# Substitutions in a minibinder against a helix-turn-helix protein

The surface covered by this binder lay mainly along the C-terminal helices of a helix-turn-helix protein from Selenomonadales. It was a largely hydrophobic stretch with polar and charged side chains at its edges. The binder was a three-helix miniprotein of 84 residues.

Target sequence: MDITKRIIELRELKGYSTNKLAAIAGLSQGFVRQIELGEKQPTVDSMSKICAGLGISLSDFFSDEETEIPIDIKQLVTIAKTLTPGQREALQLFLERMKNDIQ

Starting binder: SPLEAERYELTMQLFEKFKKMIPILNEWDRIMAARGKPITPDRPLDEEELDEVLEEMGDPAAKKLLIEMVLLMERLAEVEAAMQ

The predicted pose of the binder on its target:
């Protein structure tokens, strides 16, 4: 995985400038710029802050499946997994009922 | 790509609505369990139970949220199909 390339890709998907990502993450602009240029390596702490600013977990950022499944889809799957299997089934049935009602 | 950006935006909107659904589902769980009808995959809801939850326990805000989720999911499916 190219950490620098992935940070840039995710930032651009959110429409953030490097400076805006730094502000949201609570990091200096120069530090984030150096990370994106490959001049500095992120620490665990700075990586956590960058991921929080991008709206993803560290687990999602480093997932081996990231190249095949877009990160936004992974986030949706992750929150769906916080439901019990029964809750997921119930939600599906409610959504199906609402879909029929609006048709 | 423009389609990827649109998919991302729609997915994040759906994510936010899903977060709002979680406490609603947890409340429905507690209510149904108190009635001796816990929501489990071992016993799928039948049509009468589904109507009971939606009509007796249904919050108008919950129904609106479900409708919004349906519309987002349909738009997302259209965008994903176009990306293929």
């Amino acid at each position: 995985m190219d950490i620098t390339k992935r940070i840039i890709e995710l930032r651009e998907l959110k429409g953030y400038s490097t400076n805006k990502l730094a502000a949201i993450a609570g990091l200096s602009q120069g530090f984030v710029r150096q990370i994106e240029l490959g001049e500095k390596q992120p620490t665990v702490d700075s990586m956590s802050k960058i991921c929080a600013g991008l709206g993803i977990s560290l687990s999602d950022f480093f997932s081996d499946e990231e190249t095949e499944i877009p990160i936004d889809i992974k986030q949706l799957v992750t929150i769906a997994k916080t439901l019990t299997p029964g809750q997921r089934e119930a939600l599906q049935l409610f959504l199906e009922r609402m879909k029929n009602d609006i048709q | 790509s423009p389609l990827e950006a649109e998919r991302y935006e729609l997915t994040m909107q759906l994510f936010e609505k899903f977060k709002k659904m979680i406490p609603i589902l947890n409340e429905w769980d507690r209510i149904m369990a108190a009635r001796g009808k816990p929501i489990t995959p071992d016993r799928p809801l039948d049509e009468e139970e589904l109507d009971e939850v939606l009509e007796e326990m249904g919050d108008p805000a919950a129904k609106k949220l479900l409708i919004e989720m349906v519309l987002l999911m349909e738009r997302l499916a259209e965008v994903e199909a176009a990306m293929q």

Nothing was measured in a laboratory: every structure and outcome was a computed prediction. Each design was made from, and compared with, the best one so far, called the template. All substitutions were in the binder.

## 1. L71M

Leu71, in helix 3, grazed the target's Ile102. With L71M present, the binder's hold was predicted to stay about the same. Methionine made no steady contact, suggesting a peripheral position, although the binder's Pro44 now reached the target's Glu89. The template was unchanged.

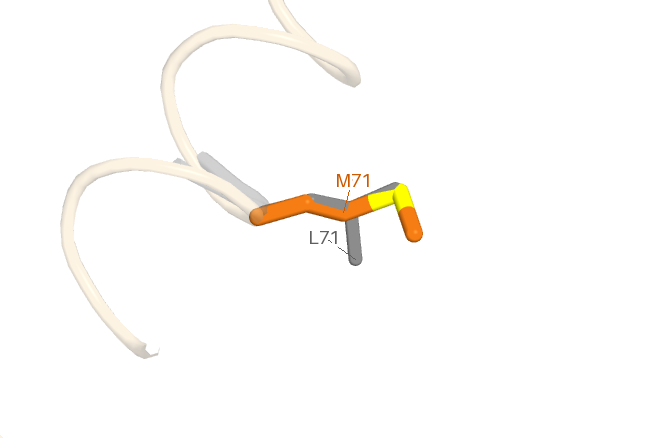
L71M, with the old binder laid onto the new pose, the old side chain gray and the new orange; target residues, blue in close-ups, are too distant to appear. Only one of the repeated predictions is pictured each time, with dashes for its possible hydrogen bonds; a bond that most other predictions lack is treated as absent in the text.

## 2. R7I+V70M

Arg7, in helix 1, touched the target's Pro70 and formed a salt bridge with Asp72. Val70, in helix 3, met the target's Leu95, Lys99 and Ile102. The computed verdict was a greatly impaired binder, and the template stayed. No reliable pose emerged. Losing the salt bridge may have contributed, but the substitutions' effects could not be separated.

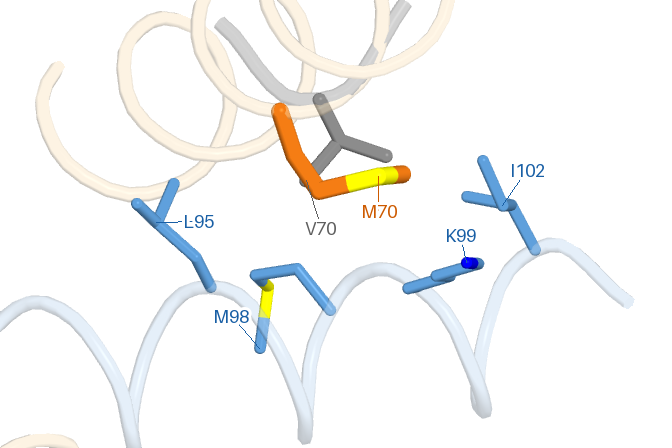
V70M, laid onto the earlier pose, beside target Leu95, Met98, Lys99 and Ile102.

## 3. Y8Q

Tyr8, in helix 1, lay against the target's Leu13, Lys14 and Asp72. Introducing Y8Q gave steady predicted binding, and the template stood. Glutamine only brushed Asp72, and the binder's Arg7 and Thr11 lost some contacts. The aromatic ring appeared dispensable.

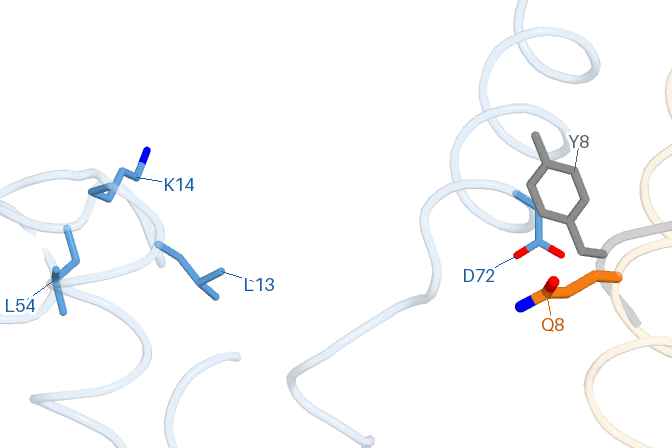
Y8Q beside target Leu13, Lys14, Leu54 and Asp72.

## 4. F18E

Phe18, in helix 1, sat among the target's Ile79, Ala80, Leu83 and Leu91. With F18E present, the predicted hold loosened, and the design was dropped. The binder could not be placed with confidence. Burying a carboxylate among hydrocarbon side chains was probably costly.

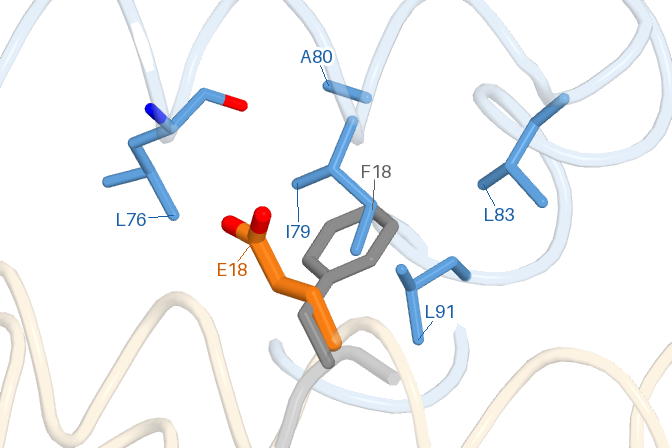
F18E, laid onto the earlier pose, beside target Leu76, Ile79, Ala80, Leu83 and Leu91.

## 5. R7A

Arg7, the partner of the target's Pro70 and Asp72, was now replaced alone. The predicted verdict was an impaired binder, so arginine stayed. The pose was uncertain, but alanine cannot pair with aspartate, which suggested that the salt bridge mattered.

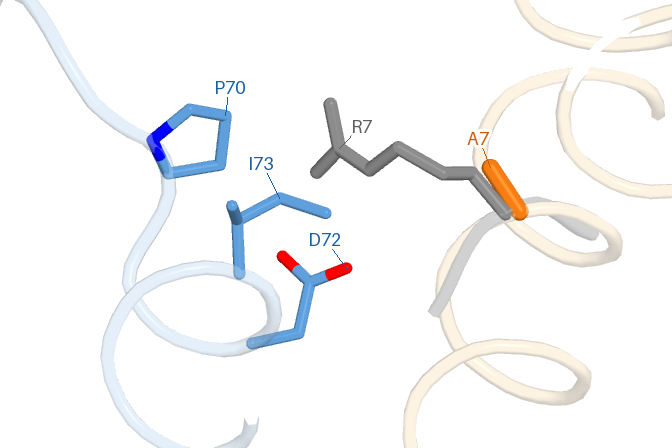
R7A, laid onto the earlier pose, beside target Pro70, Asp72 and Ile73.

## 6. V53Y

Val53, in helix 2, touched the target's Phe94. When V53Y was introduced, modelled binding held steady, and the template remained. Tyrosine also met Phe94, while the binder's Glu47 lost its salt bridge to the target's Arg97. The larger side chain apparently offered no net advantage.

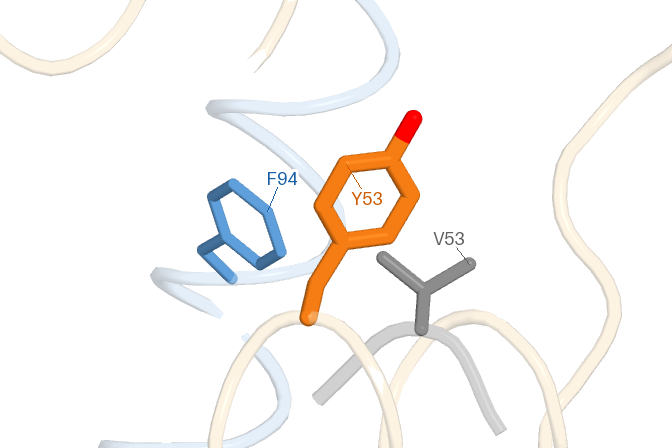
V53Y beside target Phe94.

## 7. L66G

Leu66, in helix 3, rested against the target's Phe94, Leu95 and Met98. With L66G in place, the predicted hold tightened greatly, and this design became the template.

Glycine hardly reached those residues, and the binder's Val53 left Phe94. However, the binder's Met21 now met the target's Leu91 and Phe94, and its Leu25 reached the target's Gln87. Glycine usually destabilizes a helix, but here removing bulk may have let helix 1 seat more closely.

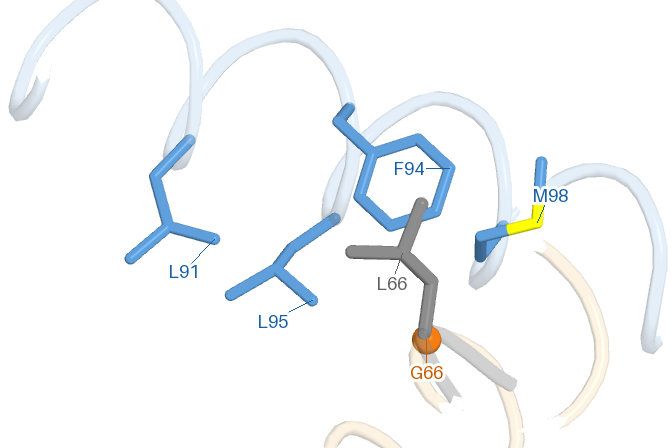
L66G beside target Leu91, Phe94, Leu95 and Met98.

## 8. F18L+A62I

Phe18 contacted the target's Ile79, Ala80, Leu83 and Leu91, while Ala62, in binder helix 3, skimmed the target's Phe94. The computed verdict was an improved binder, and both substitutions entered the template. Leu18 kept only Ile79 and Ala80, and Ile62 settled against Phe94. Either fuller cover of that ring or an easier fit at position 18 could explain the gain.

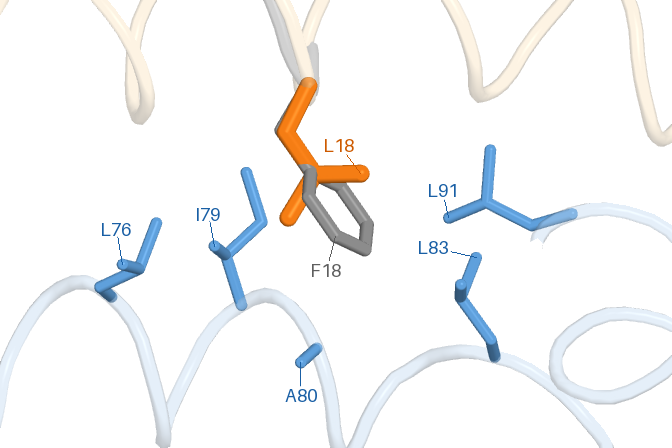
F18L beside target Leu76, Ile79, Ala80, Leu83 and Leu91.

## 9. L18K

Leu18 touched the target's Ile79 and Ala80. Introducing L18K gave looser predicted binding, so leucine stayed. Lysine found no stable partner, and the binder's Arg7 and Tyr8 lost contact with the target's Asp72. Together with F18E, this suggested that the patch disfavored either charge.

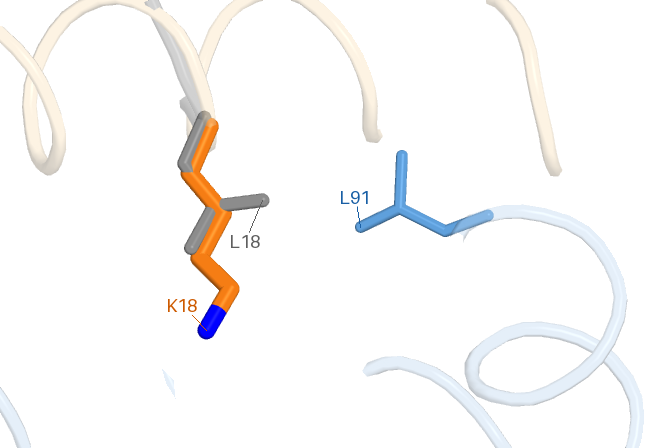
L18K near target Leu91, with the old binder laid onto the new pose.

## 10. G66V+M69I

In helix 3, Gly66 lay just within reach of the target's Phe94, Leu95 and Met98, and the binder's Met69 touched Leu95. With both substitutions present, the predicted hold loosened greatly, and neither was kept.

Val66 pressed against those same residues and Ile69 retained Leu95, but helix 1 lost contacts with the target's Ile73, Leu76 and Ala80. This fitted the idea that bulk at position 66 displaced helix 1, although M69I may have contributed.

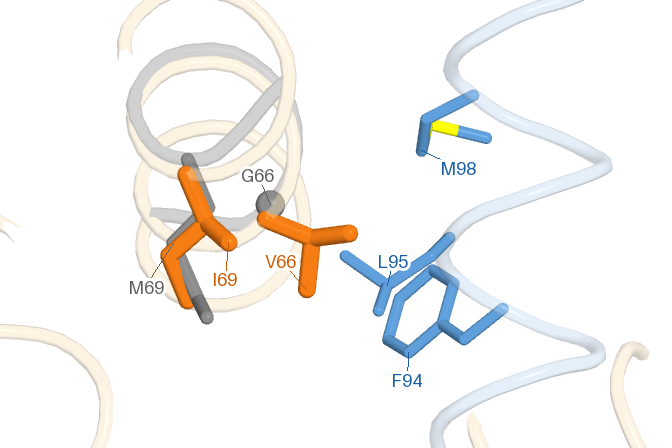
G66V+M69I beside target Phe94, Leu95 and Met98, with the old binder laid onto the new pose.

## 11. E47Y

Glu47, in helix 2, touched the target's Leu93 and formed a salt bridge with Arg97. The predicted verdict was an equivalent binder, leaving the template unchanged. Tyrosine lay against both residues, so packing may have replaced the charge pair, or the pair may have mattered little.

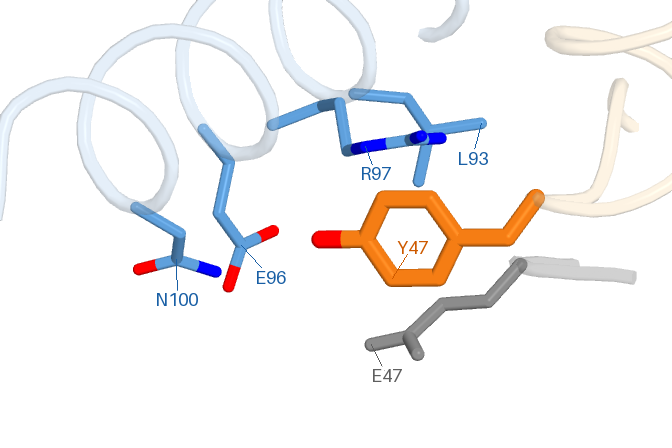
E47Y beside target Leu93, Glu96, Arg97 and Asn100.

## 12. A5Y

Ala5, in helix 1, had no consistent target contact. When A5Y was introduced, computed binding stayed level, and the template stood. Tyrosine found no lasting partner either, probably because the position lay outside the interface.

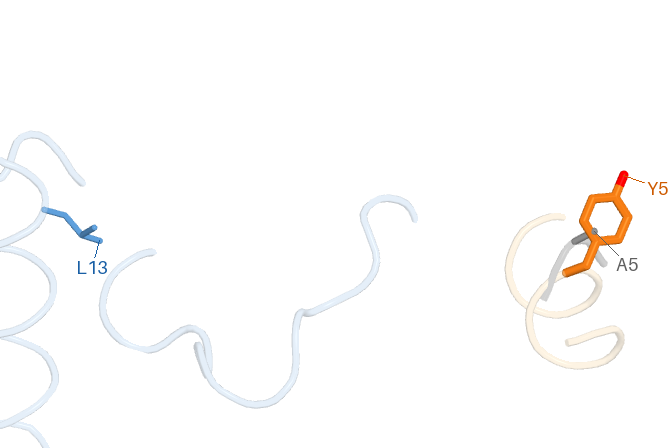
A5Y near target Leu13.

## 13. F15I

Phe15, in helix 1, lay across the target's Gln75, Leu76 and Ile79. With F15I present, the predicted hold tightened, and this design became the template. Isoleucine kept Gln75 and Leu76, while the binder's Thr11 and Ile22 lost the target's Ile73 and Ile79, respectively. These losses did not explain the gain; the smaller side chain may simply have fitted better.

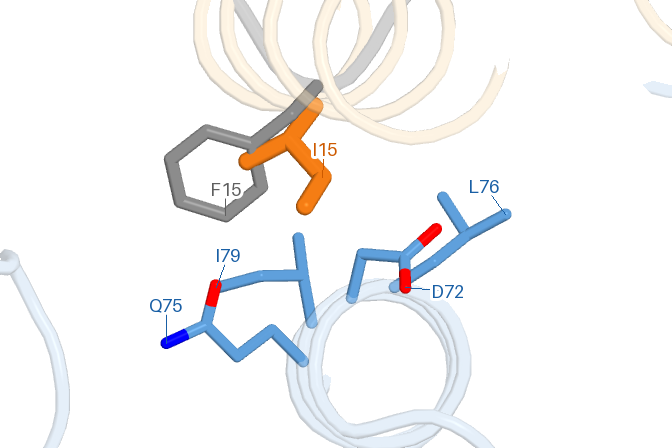
F15I beside target Asp72, Gln75, Leu76 and Ile79.

## 14. D46T

Asp46, in the loop before helix 2, grazed the target's Leu93. The computed verdict was an equivalent binder, and aspartate stayed. Threonine made the same faint contact, as might be expected at the rim of an interface.

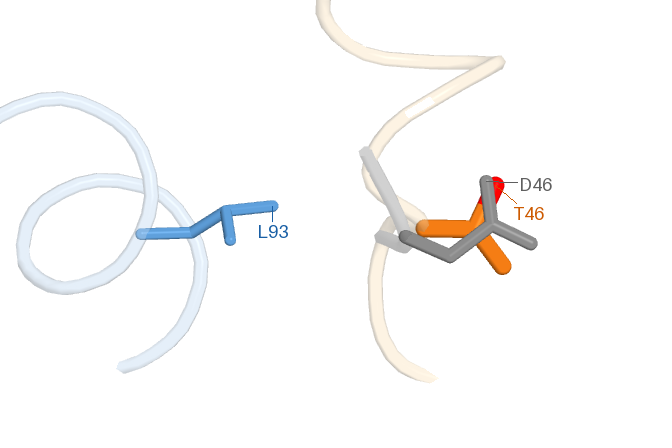
D46T beside target Leu93.

## 15. K63R+V70I

In helix 3, Lys63 touched the target's Met98, and Val70 met the target's Leu95, Met98, Lys99 and Ile102. Introducing the pair left predicted binding steady, and the template remained. Arg63 added a salt bridge to the target's Asp101, while Ile70 lost Met98. The effects may have been small or may have cancelled.

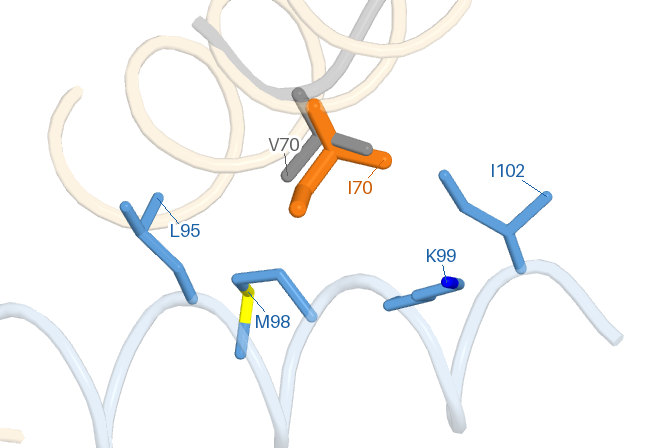
V70I beside target Leu95, Met98, Lys99 and Ile102.

## 16. L25Y

Leu25, in helix 1, nestled among the target's Leu83, Gln87 and Leu91. With L25Y in place, the modelled hold loosened greatly, so leucine stayed. Tyrosine kept those neighbors, but the binder's Asn26 lost its hydrogen bond to Gln87, and its Leu18 and Met21 lost the target's Ala80 and Leu91, respectively. The larger ring probably wedged the surfaces apart.

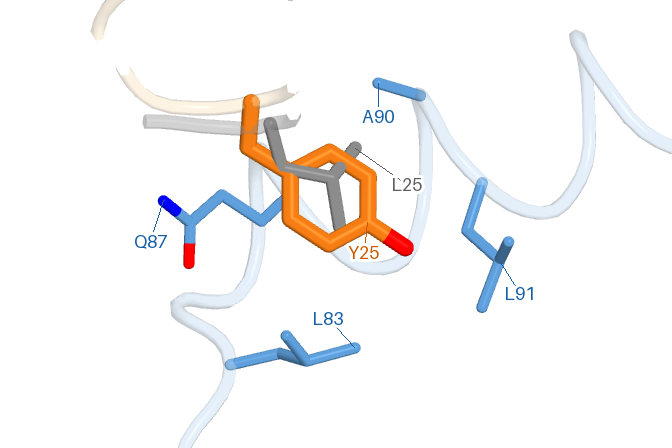
L25Y beside target Leu83, Gln87, Ala90 and Leu91.

## 17. E47K

In this template, Glu47 only brushed the target's Leu93 and Arg97. The predicted verdict was an equivalent binder, and the substitution was not kept. Lysine touched both just as lightly. Tolerance of a reversed charge suggested that position 47 contributed little.

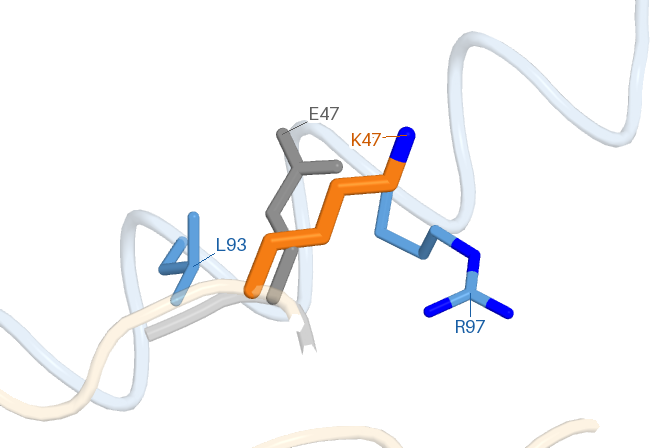
E47K beside target Leu93 and Arg97.

## 18. D29Q+P41H

Asp29, in helix 1, hydrogen-bonded to the target's Gln87, and Pro41, in the following binder loop, touched the target's Pro85. Introducing both gave steady predicted binding, and the template stood. Those contacts survived, and His41 added a hydrogen bond to the target's Glu89, while the binder's Leu54 left the target's Phe94. The new bond may have gained little because water competes for such partners.

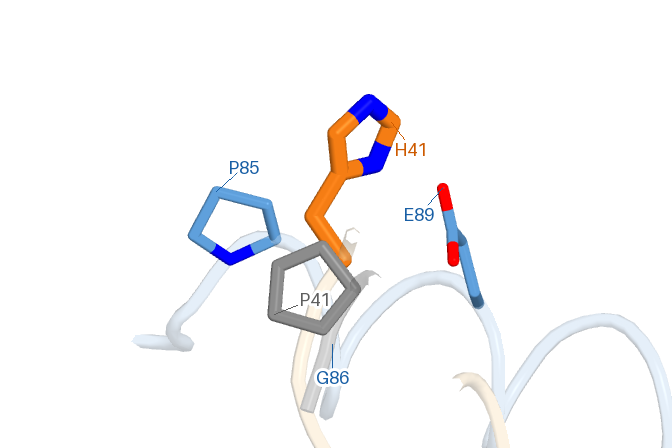
P41H beside target Pro85, Gly86 and Glu89.

## What the target wanted from a binder

The best design carried F15I+F18L+A62I+L66G. It was predicted to bind far better than the start, with a confidently modelled interface.

Final binder: SPLEAERYELTMQLIEKLKKMIPILNEWDRIMAARGKPITPDRPLDEEELDEVLEEMGDPAIKKLGIEMVLLMERLAEVEAAMQ

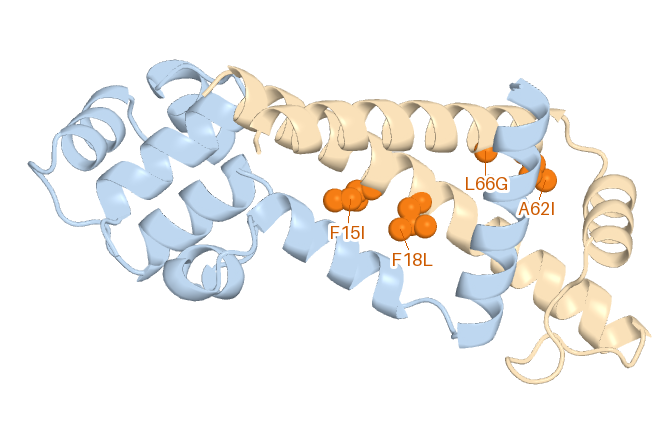
The final complex, with the target pale blue, the binder pale orange and the substituted side chains as orange spheres.

Along binder helix 1, the predictions favored medium-sized aliphatic side chains: Ile15, Leu18 and Leu25, facing the target's strip from Leu76 to Leu91. In binder helix 3, they favored glycine at position 66, which apparently left room for the target's Phe94, Leu95 and Met98. The binder's Ile62 also met Phe94, although it was tested only alongside F18L.

Polar contacts flanked this core. The predictions favored keeping the binder's Arg7 opposite the target's Asp72, and the best design retained hydrogen bonds from its Thr11 to Asp72 and from its Asn26 and Asp29 to the target's Gln87. Binder positions 5, 8, 46, 47, 53 and 71 tolerated the substitutions tried.

The predictions argued against charge at binder position 18, tyrosine at 25, removal of Arg7 and the G66V+M69I pair. Overall, they favored side chains that let their neighbors seat well, even when those side chains touched less of the target themselves.